Engineer: The site on this Oreochromis reverse transcriptase zinc-binding domain-containing protein is helical, with greasy and aromatic side chains lying among charged ones. How does a two-helix minibinder cover the former while accommodating the latter?

The target is: MSRELRSRLVQFKILNRVYWTPSRLHRVGLATDDACWKCQQGSGTLLHLLWGCSKVQDYWTHIHKVVEKVAGQRVPFMNSLYVLGDPSALSHLPTPLAHWIQTAIMLGRKLLVKEKVNLQKLNLFIWT

The starting binder is: MRSDEERDEEFSEFIEKMTEMLERFVDALMENADDGDSEEAIKLFLKILEATAELYKEPAKEA

Structure prediction before any mutation:
Amino acid sequence: MSRELRSRLVQFKILNRVYWTPSRLHRVGLATDDACWKCQQGSGTLLHLLWGCSKVQDYWTHIHKVVEKVAGQRVPFMNSLYVLGDPSALSHLPTPLAHWIQTAIMLGRKLLVKEKVNLQKLNLFIWT
Amino acid sequence: MRSDEERDEEFSEFIEKMTEMLERFVDALMENADDGDSEEAIKLFLKILEATAELYKEPAKEA
């Protein structure tokens, strides 16, 4: 595991502790259940809100189809790439294509956090 | 007539310009589309990504 990926995992764990997710709100007694606000299925943890939720999976699947078109080949559909920005799945691509794909995913993550999670302003680290 | 090296440079420049355009586009979305416009901003973002993918596919096949 690269030093950069380890750093991004630490940052994700910090965000998971400070972000007011449905899971956290329920744990501290501010909500009656921990259900995801979008899908109402399963616990609304940070990882669920950014990856596991069915509505979020539809969003990432749409982006992933574009990613494979730009790459001209199959790319692993994995949360380390889409949530953590780990470039390992892109290592065989020409540098400009990998850069565009990483940028597109990063921007999609920014929009997801701003538009899909909607409880508080949260400064999410921009992973490149 | 283009060499392989010239073709690769043109492709790289095209991709970098598309990357810059995408960044500026999303920055504008984030500044102008507050909470009320979130679904439309996402739809437009996805449409731009799709359109960009069609452009990248064609340059790679032309020699």
């Amino acid at each position: 595991m690269s030093r950069e990926l380890r750093s991004r995992l630490v940052q994700f764990k910090i965000l998971n502790r400070v972000y007011w997710t449905p899971s956290r709100l329920h744990r501290v007694g501010l909500a009656t259940d921990d259900a995801c606000w979008k899908c109402q299925q399963g616990s609304g943890t940070l990882l669920h809100l950014l990856w596991g939720c069915s509505k979020v999976q539809d969003y990432w699947t749409h982006i992933h189809k574009v990613v494979e078109k730009v790459a001209g080949q199959r790319v692993p559909f994995m949360n380390s790439l889409y949530v953590l920005g780990d470039p390992s799945a892109l290592s065989h691509l020409p540098t400009p294509l990998a850069h565009w794909i990483q940028t597109a995913i990063m921007l999609g993550r920014k929009l997801l956090v701003k538009e899909k999670v909607n409880l508080q302003k949260l400064n999410l680290f921009i992973w490149t | 007539m283009r060499s392989d090296e010239e073709r690769d440079e043109e492709f790289s420049e095209f991709i970098e310009k598309m990357t810059e355009m995408l960044e500026r586009f999303v920055d504008a979305l984030m500044e102008n589309a507050d909470d009320g416009d979130s679904e439309e901003a996402i739809k437009l973002f996805l449409k731009i990504l799709e359109a960009t993918a069609e452009l990248y596919k064609e340059p790679a096949k032309e020699a």

Analyst: Its first helix runs along target Pro96, Trp100 and Leu107, while its second covers Tyr59, Ile63 and Lys69. All structures and binding effects here are model predictions, and experiments could show something different.

Engineer: What do V26I and S38K do together?

Analyst: The mutant is computed to be strongly unfavorable. Binder Val26 sits against target Leu107 and Leu111, and Ser38 against target Glu115. Lysine might seem a good partner for that acid, but no reliable bound arrangement emerges, and neither substitution can be singled out.

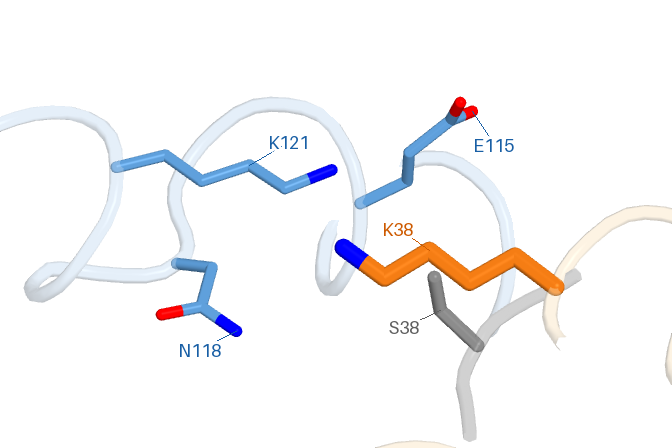
S38K is shown near target Glu115, Asn118 and Lys121, with the old side chain gray, the new one orange and target residues blue. Here and below, any dashes link polar atoms that lie close in one sampled model; the text goes by what most predictions agree on, which may be fewer bonds.

Engineer: And V26I with L22V?

Analyst: That is computed to be unfavorable, again with uncertain placement. Binder Leu22 reaches target Trp100, Ala104 and Leu107. Valine may fall short of them, though the shared V26I is also suspect.

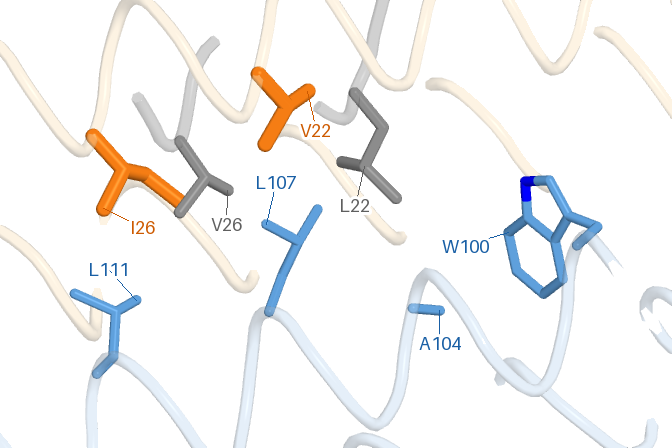
L22V and V26I are shown with target Trp100, Ala104, Leu107 and Leu111.

Engineer: How about E23R and L49Q?

Analyst: They are computed to be very unfavorable, leaving no dependable model of the complex. Binder Glu23 touches target Thr103, while Leu49 nestles among target Ile63, Val66 and Trp100. Burying a polar amide there is the likelier cost.

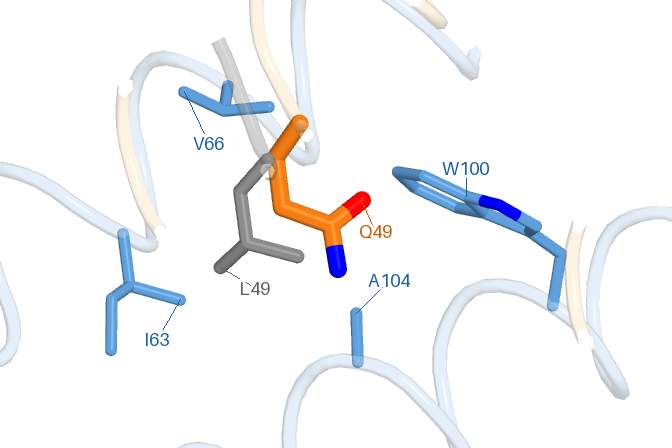
L49Q is shown with target Ile63, Val66, Trp100 and Ala104.

Engineer: What about E23P with L46F?

Analyst: This pair is computed to be unfavorable. Binder Phe46 keeps leucine's partners, target Tyr59, His62 and Ile63, and Pro23 adds target Leu107. However, binder Glu16 loses its hydrogen bond to target His99, and Leu22 leaves target Trp100. Proline may distort the first helix.

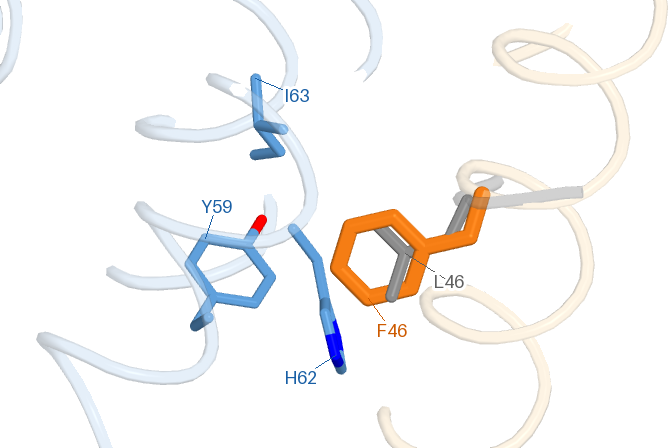
L46F is shown with target Tyr59, His62 and Ile63.

Engineer: Suppose we combine E23S, F45Y and L49Y.

Analyst: The combination is computed to be heavily unfavorable, and its docking is unresolved. Binder Phe45 lies against target Leu107, Gly108 and Leu111. Tyrosines there and at 49 plausibly force hydroxyls and extra bulk into snug, nonpolar spaces.

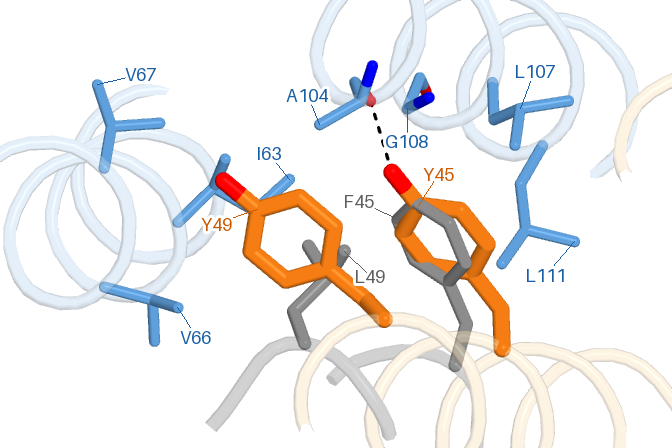
F45Y and L49Y are shown with target Ile63, Val66, Leu107, Gly108 and Leu111.

Engineer: What comes of S12A and A33L?

Analyst: They are computed to be favorable, making this the current lead. Binder Ala12 keeps serine's contact with target Pro96. In the binder's loop, Ala33 only grazes the target, whereas Leu33 rests on target Lys114. Covering that lysine's hydrocarbon stem may help, as may alanine's preference for helices.

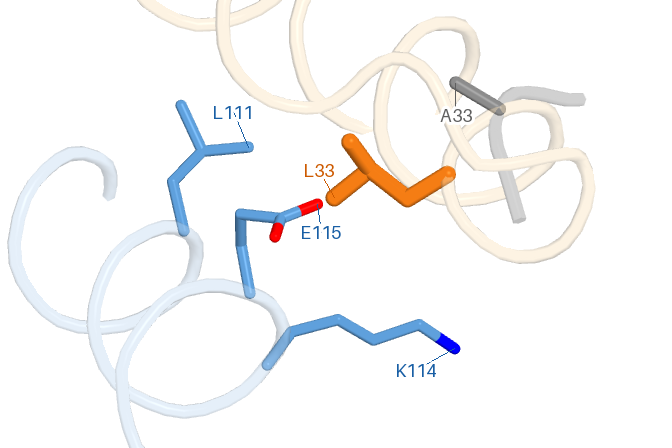
A33L is shown with target Leu111, Lys114 and Glu115.

Engineer: On that lead, what about I15L and M30E?

Analyst: The result is computed to be unfavorable. Binder Leu15 still covers target Pro96 and Leu97 and reaches Trp100. Binder Glu30 forms a salt bridge with target Lys110, but gives up methionine's packing on Leu111 and Lys114, and binder Asp27 loses its own bridge to Lys110. Nonpolar coverage seems to be spent merely to swap ion pairs.

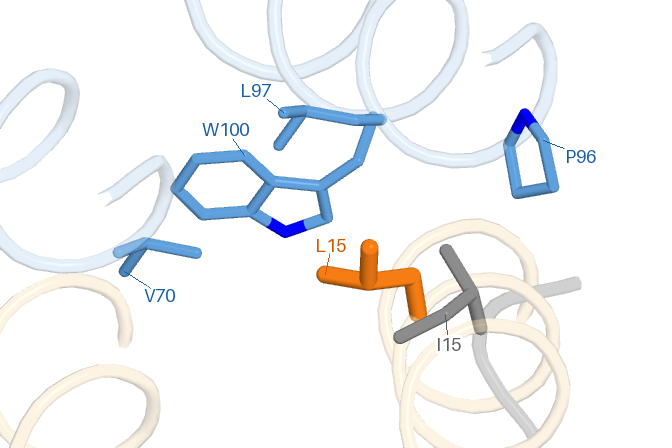
I15L is shown with target Val70, Pro96, Leu97 and Trp100.

Engineer: And I15W, L49D and A53V?

Analyst: These are computed to be severely unfavorable, with no trustworthy bound structure. Binder Ile15 and Ala53 both grow, but the clearest suspect is Asp49, which would bury a charge beside target Ile63 and Trp100.

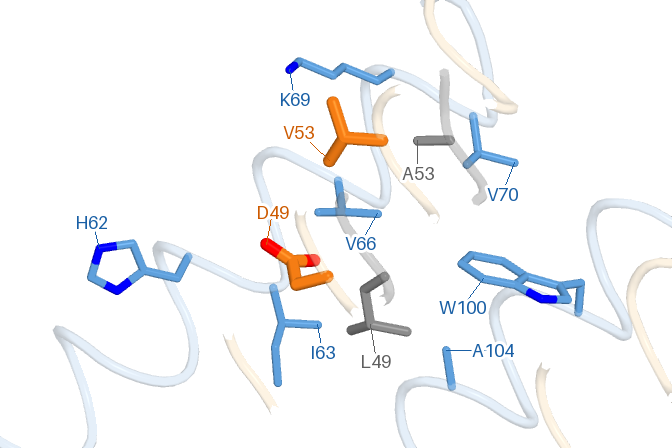
L49D and A53V are overlaid on the earlier design's pose, with target Ile63, Val66, Lys69 and Trp100.

Engineer: How does T19L fare with D34N?

Analyst: It is computed to be strongly unfavorable. Binder Leu19 adds target His99 to threonine's partners, Trp100 and Thr103, and loop residue Asn34 gains a hydrogen bond to target Lys114. Binder Leu22 loses target Ala104, which could indicate crowding, but the contacts do not explain so large a drop.

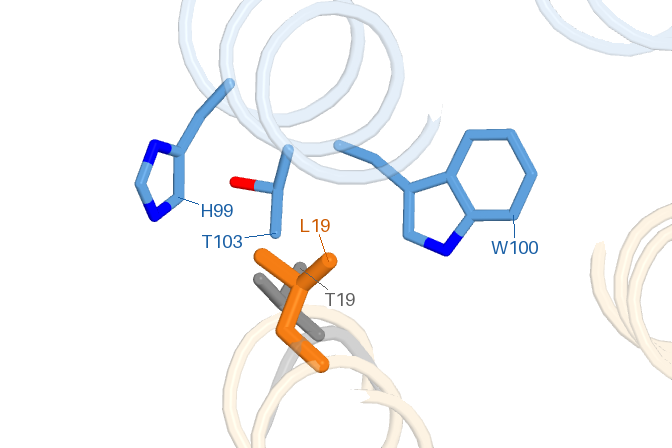
T19L is shown with target His99, Trp100 and Thr103.

Engineer: What happens with E20R and T52Q?

Analyst: This mutant is computed to be favorable and becomes the current lead. Binder Gln52 keeps threonine's packing on target Trp100 and adds a hydrogen bond to it, a plausible source of the gain. Binder position 20 has no persistent target contact either way, though its charge reversal could matter indirectly.

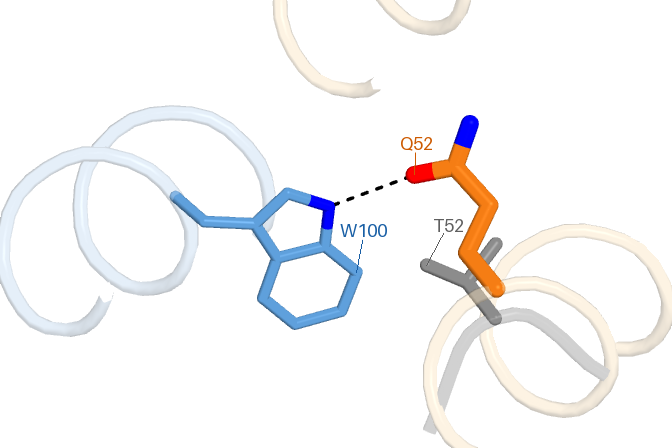
T52Q is shown with target Trp100.

Engineer: And M18Q, L49I and E54D?

Analyst: The trio is computed to be favorable, so it takes over as the current lead. Binder Ile49 keeps target Ile63 and Trp100 while trading Ala104 for Val66. Binder Asp54 preserves the salt bridge to target Lys69, and Gln18, previously out of contact as methionine, just brushes Trp100. Isoleucine may fit better while staying nonpolar, but the credit cannot be divided.

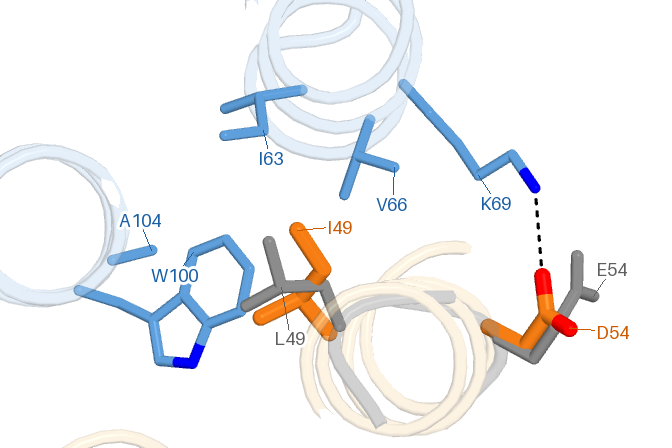
L49I and E54D are shown with target Ile63, Val66, Lys69, Trp100 and Ala104.

Engineer: What do I15W, E16T and Y56L give?

Analyst: They are computed to be about neutral, so the current lead stays. Binder Thr16 drops the hydrogen bond to target His99. Binder Leu56 keeps target Val70 and Leu97 but loses tyrosine's packing and hydrogen bond with Trp100. Binder Trp15 now reaches Trp100, perhaps compensating.

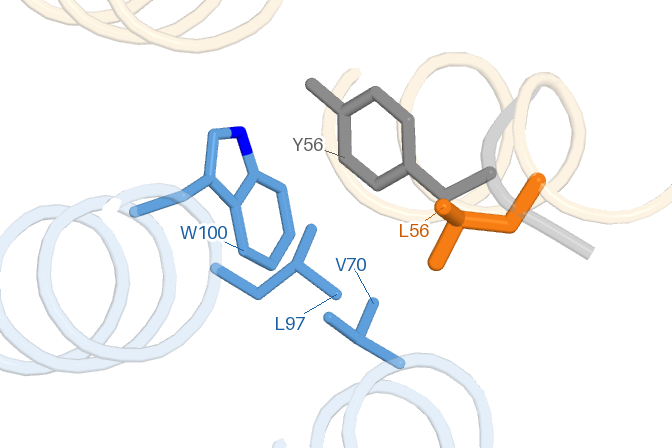
Y56L is shown with target Val70, Leu97 and Trp100.

Engineer: How about E5A and I42M?

Analyst: The effect is computed to be essentially nil. Binder position 5 stays off the interface. Binder Met42 extends beyond isoleucine's partner, target Tyr59, to Leu111, Leu112 and Glu115, while binder Glu50 loses its hydrogen bond to target His62. Wider contact brings no net gain.

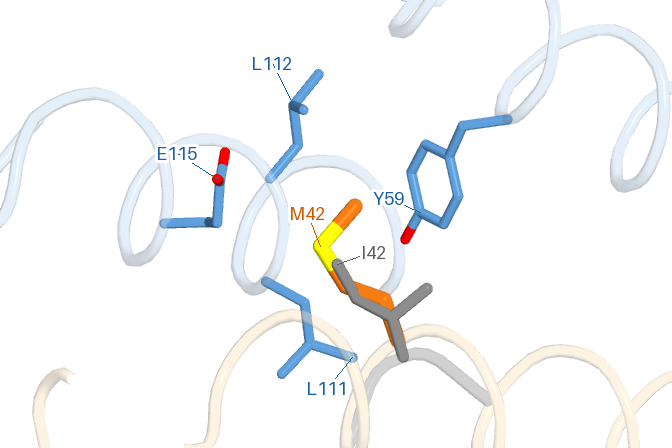
I42M is shown with target Tyr59, Leu111, Leu112 and Glu115.

Engineer: And A53Y with Y56V?

Analyst: That is computed to be sharply unfavorable. Binder Tyr53 adds target Val70 to alanine's contact with Lys69, but Val56 loses target Trp100 and scarcely reaches Val70 and Leu97. Since leucine at 56 is tolerated in another combination, valine may be too short, or Tyr53 may wedge the helix away.

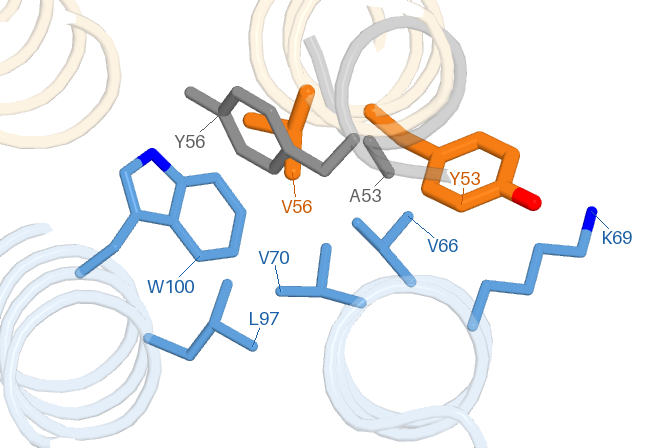
A53Y and Y56V are shown with target Val66, Lys69, Val70, Leu97 and Trp100.

Engineer: What if I42M comes with S38P?

Analyst: The pairing is computed to be roughly neutral and is not kept. Binder Met42 spreads as before, and Pro38 adds target Asn118 to serine's contact with Glu115. Binder Glu39 pairs with target Lys38 but also approaches the like-charged Glu115, so those effects may cancel.

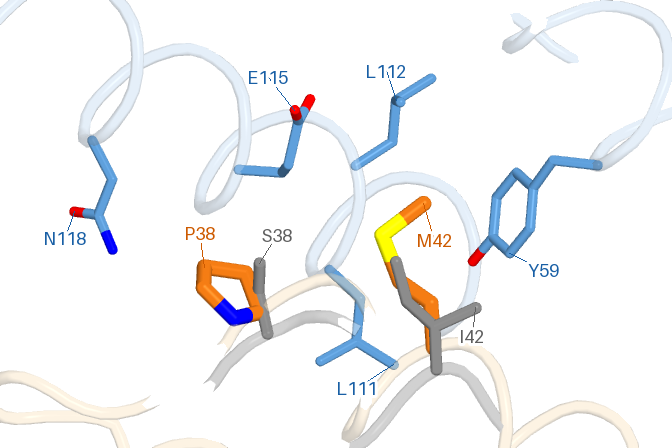
S38P and I42M are shown with target Tyr59, Leu111, Leu112, Glu115 and Asn118.

Engineer: What about T19A and A53S?

Analyst: This one is computed to be unfavorable. Binder Ala19 keeps target Thr103 but loses Trp100. Binder Ser53 gains a hydrogen bond to target Lys69, while Glu50 loses one to target His62. Together with the leucine mutant, this hints that threonine's size suits position 19, though neither change occurs alone.

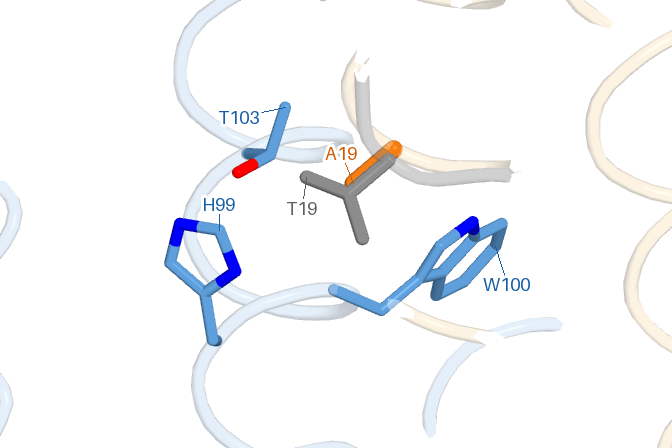
T19A is shown with target His99, Trp100 and Thr103.

Engineer: And E16Q with V26E?

Analyst: They are computed to be strongly unfavorable. Binder Gln16 loses the bond to target His99, a loss tolerated in the Thr16 mutant. Suspicion therefore falls on binder Glu26, which gains a salt bridge to target Lys110 but abandons Leu111 and puts a charge against Leu107.

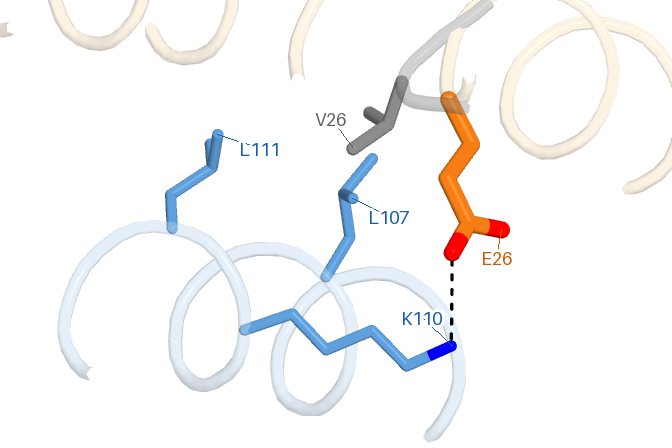
V26E is shown with target Leu107, Lys110 and Leu111.

Engineer: Which design comes out best overall?

Analyst: The one carrying S12A, M18Q, E20R, A33L, L49I, T52Q and E54D. It is computed to be far more favorable than the start, with a confidently modelled interface.

Its sequence is: MRSDEERDEEFAEFIEKQTRMLERFVDALMENLDDGDSEEAIKLFLKIIEAQADLYKEPAKEA

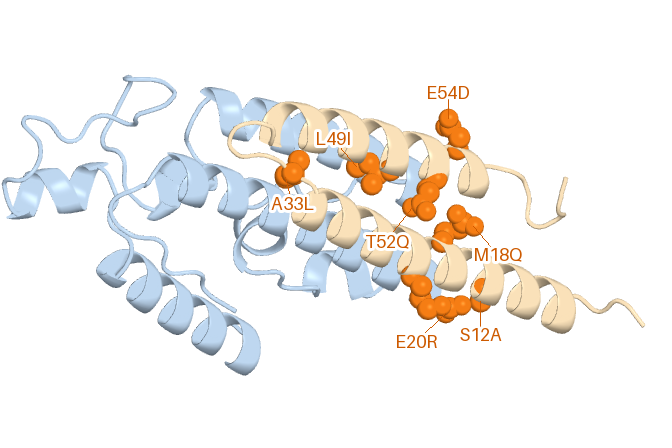
The final complex is shown with the target pale blue, the binder pale orange and side chains that differ from the start as orange spheres.

Engineer: So what does this target want from a binder?

Analyst: The predictions favor a closely fitted nonpolar core, though grouped substitutions make each position's preference an inference. Binder Leu22, Val26, Met30 and Phe45 cover the target stretch from Ala104 to Leu111, while Leu46 and Ile49 cover target Ile63. Target Trp100 is the hub, met by a modest threonine at binder 19, aliphatic side chains at 22 and 49, and hydrogen-bonding partners at 52 and 56.

At the edges, the predictions favor a small residue at binder 53, an acid at 54 facing target Lys69, and nonpolar cover at 12 and 33. Binder positions 15, 16 and 42 appear more forgiving. They argue against polar or bulky groups at 49, proline within the first helix, a short side chain at 56, and giving up nonpolar packing at 26 or 30 for a salt bridge to target Lys110.